Interviewer: What is the starting design, and how does it sit?

Designer: It is a 91-residue minibinder against a short-chain dehydrogenase from a Gammaproteobacteria bacterium. The structures and effects on binding are a model's estimates, not measurements.

Interviewer: The target reads: MERILEVNLLAPFKVATSFRKQISMSDKKTLIMMSSDLGSVYQNTFGGLYSYRASKSGLNVVTKGMSNEWKDIIVVALAPGWCRTHLGGAEAEIDPVDSVEDQQKMFESLTASDSGKFLDRFGNDVPW

The starting binder reads: GDKLKEKIRKAYKKAKKDFDDFSKSHDKFEEVVEKNKDNPDSPEAKKEREKARKNVVKKLEKFVKSHDDYEKEQARYLPKNTNVLVAFAPS

In silico complex, binder last:
């Protein structure tokens, strides 16, 4: 559906271009494009979700392009995923609010060498 | 504040439920594949496998929507004075 492309591809691209100047003037100069594991061509074994997958794969293309043109800004595509491997204590109830702080720390740890990557929430490479 | 934290927790619960439903449907699909491994090309095996695959896709679509909502709520909770911009569709 064309609406999914507008929401998942065109809108994030417009947000990125509209705020480029503010990002470039910030301390970290970092832009996170909200993508998905489902946008990975390599990991697509099950099919389905054609419009959603296309929109996220297209966002990866746009992210890579921006990273090549915007050398003063760290631009990465994020596959946030559903983390089961960071159950912070088998005995403790997991509060998703605490994971926001960890995610922010990961974003703030990115450097220029990370620009143009497709990363999971822990900073590990996700295949395109 | 407290209202933002509760929105994140609510979105998390919905995403978790949908993920569990998706995970169960995926387990069922794998059961169907194993059940029919000795005769995978029979009409019955093909029909059962395609039904299970469609259900996995249906549950995955539901989880994707609730997971995207959860990630948007987490991004809204990030301190406004952060030096990092997370780009997603404006509400």
């Amino acid at each position: 559906m064309e609406r999914i492309l507008e929401v998942n591809l065109l809108a994030p691209f417009k947000v990125a271009t509209s705020f480029r100047k503010q990002i470039s003037m910030s301390d970290k100069k970092t832009l996170i494009m909200m993508s998905s594991d489902l946008g990975s061509v390599y990991q697509n074994t099950f099919g389905g979700l054609y419009s959603y997958r296309a929109s996220k794969s297209g966002l990866n293309v746009v992210t890579k392009g921006m990273s090549n043109e915007w050398k003063d800004i760290i631009v990465v595509a994020l596959a946030p995923g559903w983390c089961r491997t960071h159950l912070g204590g088998a005995e403790a109830e997991i509060d998703p609010v605490d994971s926001v702080e960890d995610q922010q720390k990961m974003f703030e740890s990115l450097t220029a060498s990370d620009s143009g990557k497709f990363l999971d929430r822990f900073g590990n490479d996700v295949p395109w | 504040g407290d209202k933002l934290k509760e929105k994140i927790r609510k979105a998390y619960k919905k995403a978790k439920k949908d993920f569990d439903d998706f995970s169960k449907s995926h387990d069922k699909f794998e059961e169907v594949v194993e059940k029919n491994k000795d005769n995978p090309d029979s009409p019955e095996a093909k029909k059962e496998r395609e039904k299970a695959r469609k259900n996995v896709v249906k549950k995955l679509e539901k989880f994707v929507k609730s997971h995207d909502d959860y990630e948007k709520e987490q991004a809204r909770y990030l301190p406004k004075n952060t030096n990092v911009l997370v780009a997603f569709a404006p509400s």

Designer: Its two helices lie across the target's Phe46, Leu49, Trp82 and Pro96. A short binder strand pairs backbone to backbone with the target's Thr30, Ile32 and Met34.

Interviewer: If I drop the binder substitution Pro90 to Gln, do I miss a better binder?

Designer: No, predicted binding is about the same. This loop position merely trades a glancing touch on the target's Ala11 for one on Val7. Pro stays.

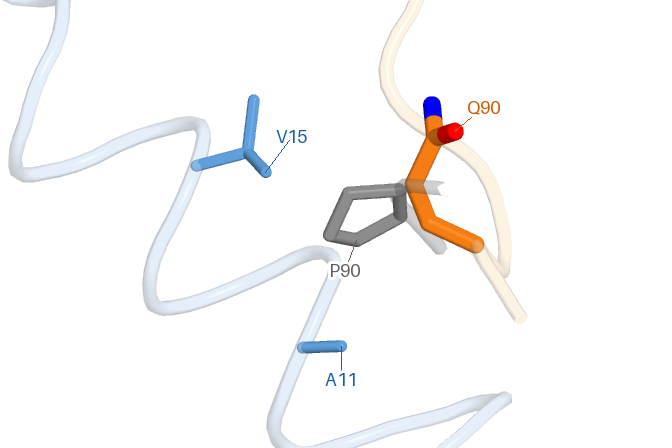
Pro90 to Gln near the target's Ala11 and Val15, with the old side chain gray, the new one orange and target residues blue. Each close-up shows one of several predicted models, with close polar atoms joined by dashes; a bond that most other predictions lack is treated as absent in the text.

Interviewer: Can I order Phe19 to His, Glu31 to Lys, His67 to Arg and Leu85 to Tyr together without losing binding?

Designer: Yes, binding is predicted to improve, and all four carry forward. Arg67 gives up histidine's contacts with the target's Pro80 and Gly81, but hydrogen-bonds to Ser36 and forms a salt bridge with Asp37. Tyr85 keeps the strand pairing and exchanges the target's Phe19 for Gln22. The binder's His19 still meets the target's Trp82, and position 31 makes no lasting contact either way. The salt bridge is a plausible contributor, but no substitution can take the credit alone.

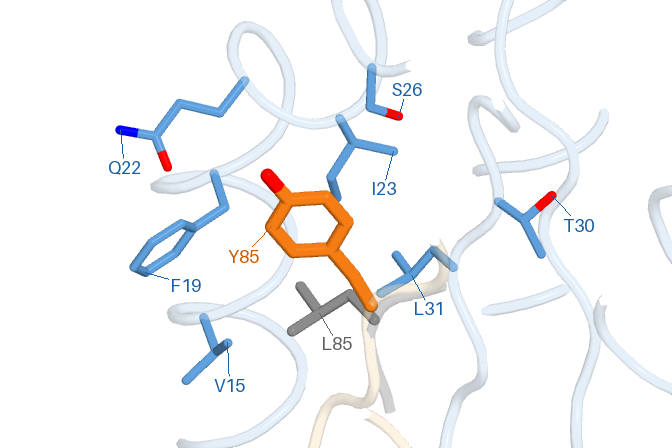
Leu85 to Tyr among the target's Phe19, Gln22, Ile23 and Leu31.

Interviewer: Is the interaction likely to be reinforced by Phe88 to His?

Designer: No, it is predicted to stay much as it is. Either ring rests on the target's Met34 from the loop after the binder's strand, so Phe remains.

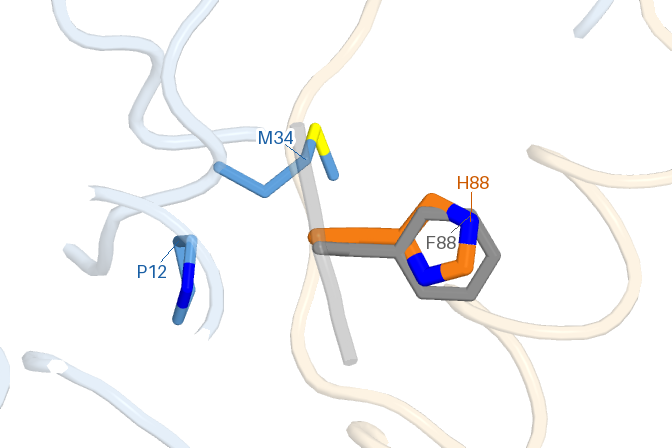
Phe88 to His beside the target's Pro12 and Met34.

Interviewer: What does Val64 to Ala do to binding?

Designer: Predicted binding becomes stronger, making this the best design so far. Valine, in the second helix, presses against the target's Leu38, Leu49 and Tyr52, whereas alanine only grazes the leucines. The binder's Leu60 now reaches Leu38, so less bulk may let the helix settle better.

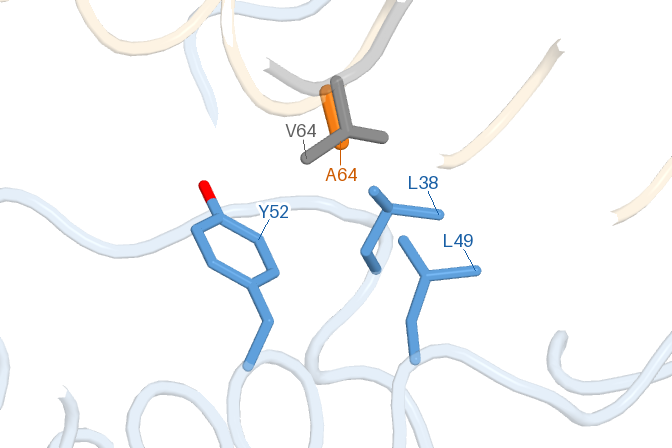
Val64 to Ala facing the target's Leu38, Leu49 and Tyr52.

Interviewer: Would skipping Val86 to Leu cost me a better binder?

Designer: No, modelled binding is similar. This strand residue keeps the target's Met34 and trades Ile32 for Phe107, apparently an even hydrophobic exchange. Val stays.

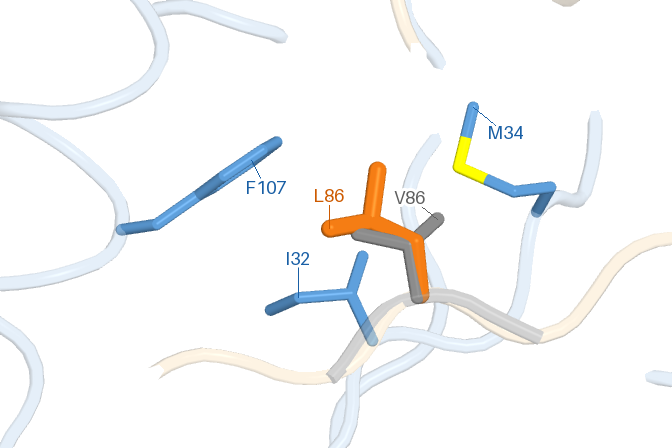
Val86 to Leu near the target's Ile32, Met34 and Phe107.

Interviewer: Can I order Ala89 to Ser without risking binding?

Designer: Yes, binding is expected to hold steady. Both small side chains lie against the target's Val7, and the hydroxyl finds no partner there. The loop keeps Ala.

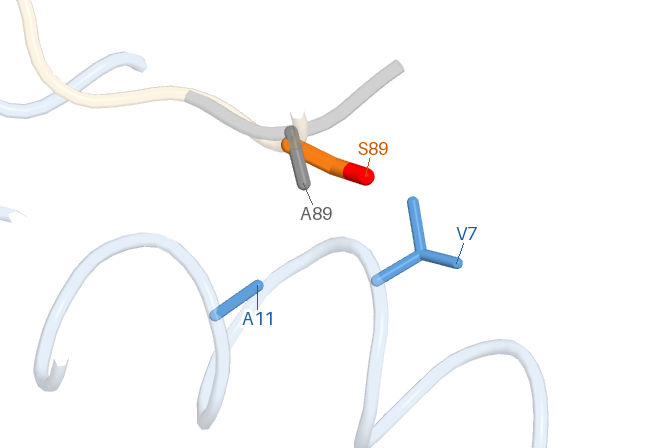
Ala89 to Ser beside the target's Val7 and Ala11.

Interviewer: Does Pro90 to Leu reinforce the interaction?

Designer: No, the prediction leaves it about level. Leucine, like proline, only brushes the target's Val7, so the added hydrophobic surface seems unused. Pro stays.

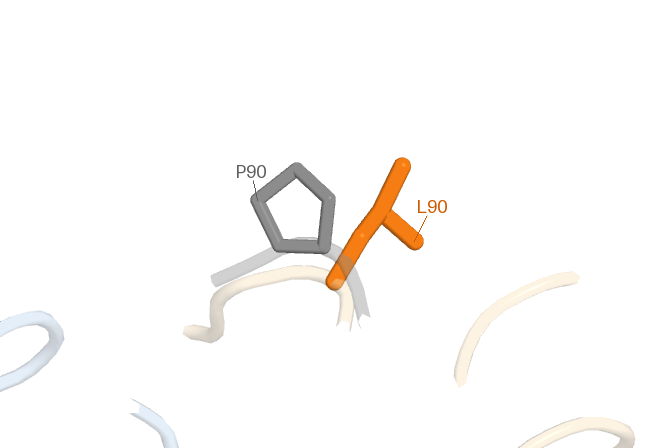
Pro90 to Leu, with no target residue close enough to draw.

Interviewer: What consequence does Val57 to Ile have?

Designer: Essentially none for predicted binding. From the second helix, isoleucine keeps valine's contact with the target's Phe46 and extends to Gly47 and Gly48, without evident benefit. Val remains.

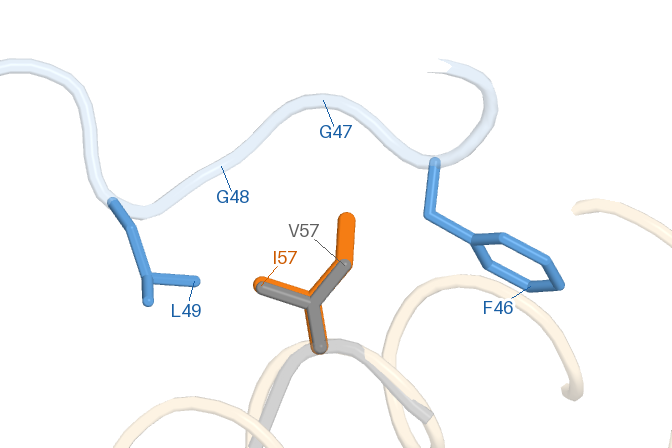
Val57 to Ile along the target's Phe46, Gly47, Gly48 and Leu49.

Interviewer: I'm tempted to drop Phe63 to Ser. Would I miss a better binder?

Designer: No, drop it; predicted binding falls sharply. Phenylalanine in the second helix lies against the target's Trp82, and serine loses that contact. A small polar group probably cannot replace the ring's cover over the tryptophan.

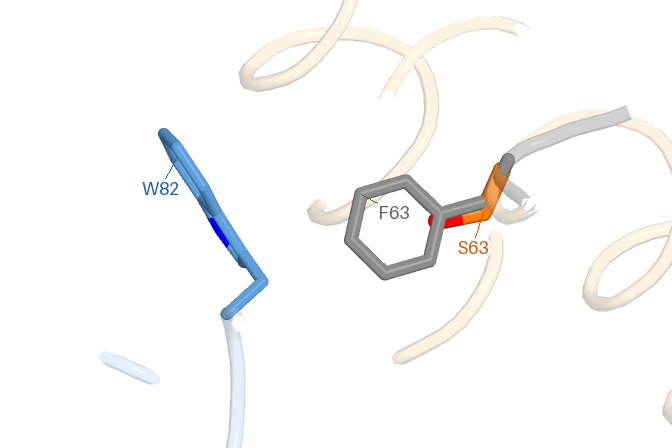
Phe63 to Ser beside the target's Trp82.

Interviewer: Can I order Ala64 to Gln without losing binding?

Designer: No, binding is predicted to drop, so Ala stays. Glutamine makes fuller contact with the target's Leu38, Leu49 and Tyr52, but the binder's Asp68 loses its hydrogen bond to Tyr52. Since valine also trails alanine, I infer that this spot is cramped.

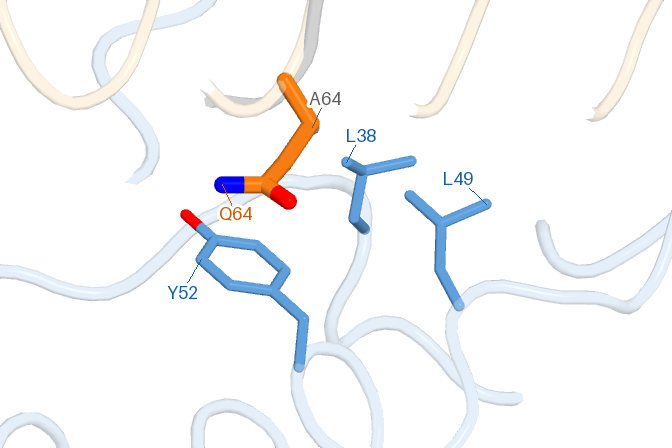
Ala64 to Gln facing the target's Leu38, Leu49 and Tyr52.

Interviewer: Is Glu71 to Lys likely to reinforce the interaction?

Designer: No, computed binding barely moves. Both residues reach from the second helix to the target's Pro80, and lysine adds Met34. Neither forms a salt bridge in this design, which may explain why reversing the charge is tolerated. Glu stays.

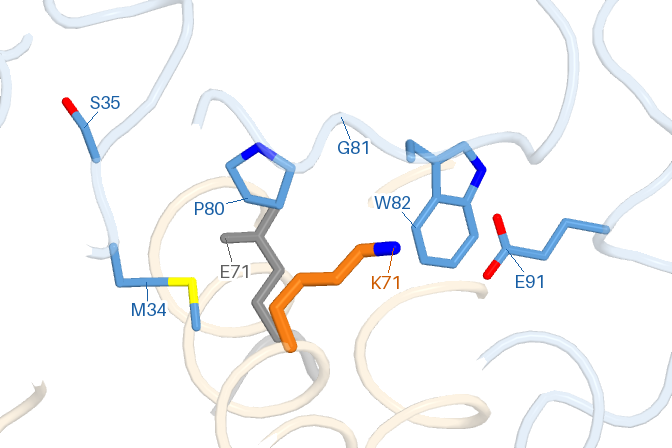
Glu71 to Lys near the target's Met34, Pro80 and Trp82.

Interviewer: How does Asp68 to Glu affect binding?

Designer: It is essentially unchanged in the prediction. Either acid hydrogen-bonds to the target's Tyr52 and pairs with Lys56, so the extra length seems immaterial. Asp remains.

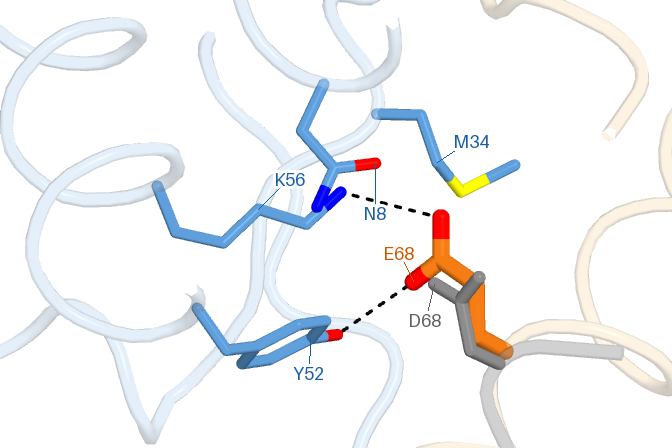
Asp68 to Glu beside the target's Tyr52 and Lys56.

Interviewer: Would I miss a better binder by dropping the combination of Ala15 to Leu, Glu61 to Trp, Asn83 to His and Val86 to Leu?

Designer: No, predicted binding is far weaker, so none is kept. Leu15 still meets the target's Trp82, but the binder's Arg67 and Tyr70 lose it, perhaps through crowding. Trp61 adds the target's Tyr52 to Leu49, His83 shifts from Lys28 to Glu108, and Leu86 trades Met34 for Phe107. Leu86 is tolerated alone, but the blame cannot be pinned on any one substitution.

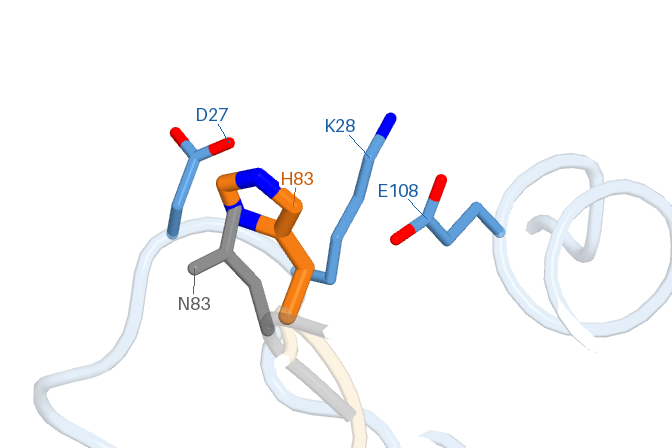
Asn83 to His near the target's Asp27, Lys28 and Glu108.

Interviewer: Can I order Ser66 to Thr without worrying about binding?

Designer: Yes, binding is expected to improve, and this becomes the best design so far. Neither residue at this second-helix position makes lasting contact with the target, so the contacts don't explain the gain.

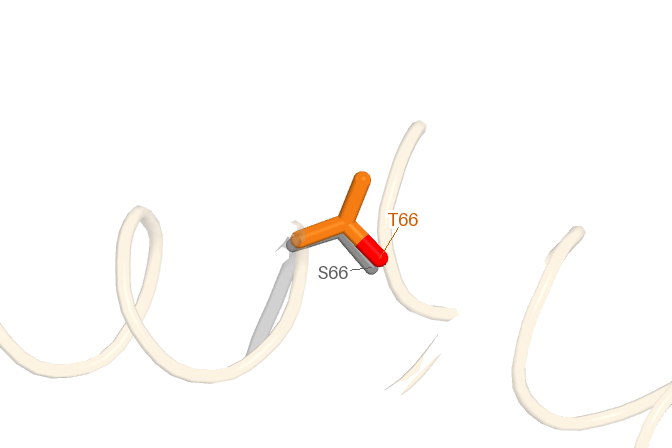
Ser66 to Thr, with no target residue close enough to draw.

Interviewer: Do Leu60 to Met, Ala64 to Leu, Tyr77 to Lys and Ala89 to Leu together reinforce the interaction?

Designer: No, they are predicted to undermine it badly, and none is kept. The original residues touch the target's Leu38, Leu49, Val100, Gln104 and Val7, but the variant cannot be placed reliably, so its contacts are unknown. Crowding at binder position 64 would fit, though that is not isolated here.

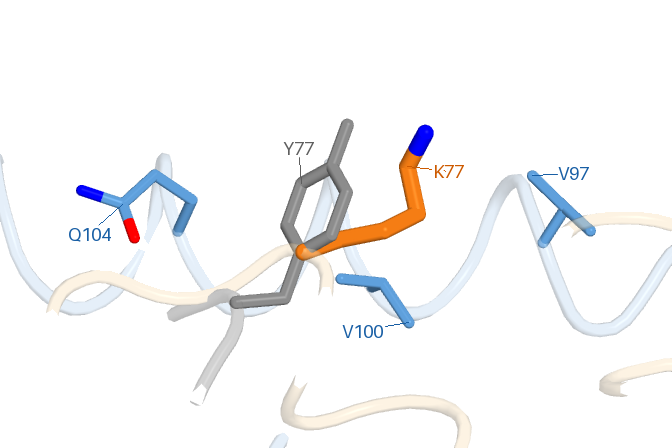
Tyr77 to Lys near the target's Val97, Val100 and Gln104.

Interviewer: What follows from Ala87 to Ile?

Designer: Little change in predicted binding. Isoleucine preserves the strand pairing and alanine's contacts with the target's Pro12, Val15 and Met33, adding Ala16 and Leu31. There seems to be room, but no reward for filling it. Ala stays.

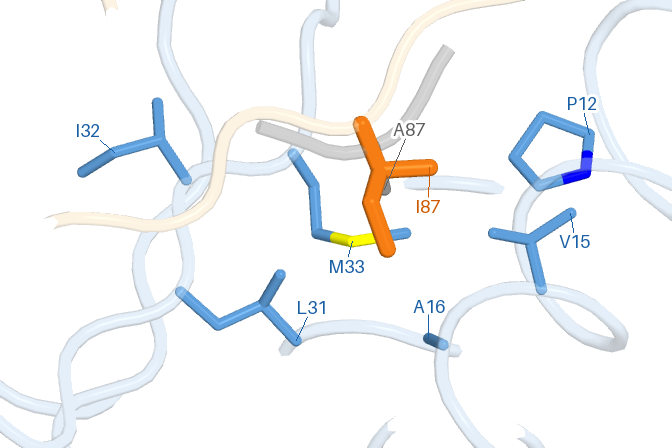
Ala87 to Ile among the target's Pro12, Val15, Ala16, Leu31 and Met33.

Interviewer: What about Phe88 to His on the best design so far? Would dropping it mean missing a better binder?

Designer: No, modelled binding is again about the same. Histidine takes over phenylalanine's contact with the target's Met34, and Phe is retained.

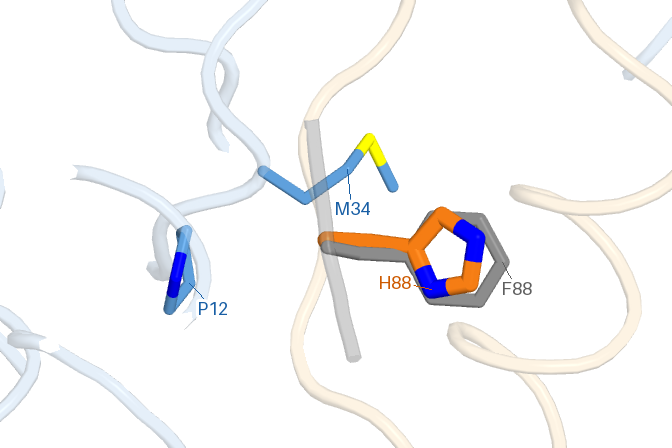
Phe88 to His near the target's Pro12 and Met34.

Interviewer: Which design comes out best overall?

Designer: The one carrying His19, Lys31, Ala64, Thr66, Arg67 and Tyr85. It has a confidently modelled interface and is predicted to bind far better than the start.

Its sequence is: GDKLKEKIRKAYKKAKKDHDDFSKSHDKFEKVVEKNKDNPDSPEAKKEREKARKNVVKKLEKFAKTRDDYEKEQARYLPKNTNVYVAFAPS

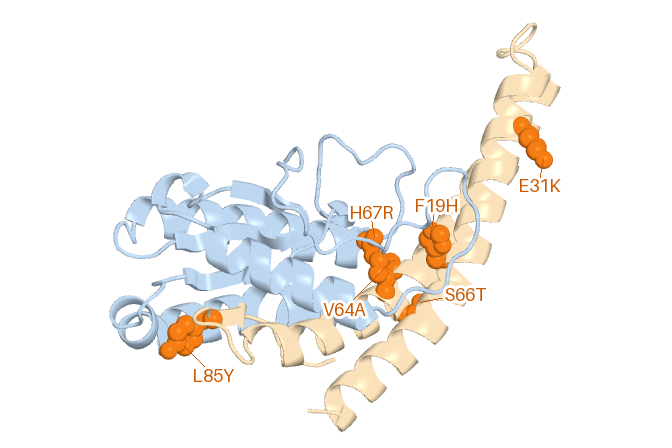
The final complex, with the target pale blue, the binder pale orange and side chains that differ from the start as orange spheres.

Interviewer: So what does this target want from a binder?

Designer: The predictions favor surrounding the target's Trp82, notably with an aromatic ring at binder position 63. They favor a small residue at 64, facing the target's Leu38 and Leu49, and Thr over Ser at 66. The best design also offers Arg67 to the target's Ser36 and Asp37, though its separate contribution is unknown, and an acid at 68 to Tyr52 and Lys56. Binder residues 85 to 87 pair with the target's strand, with hydrophobic side chains at 86 and 87, while the tail tolerates the single substitutions tried.

The predictions argue against shrinking the binder's Phe63 to serine or enlarging Ala64, and suggest caution over adding bulk at several interface positions at once. Extra contacts alone do not reliably improve predicted binding.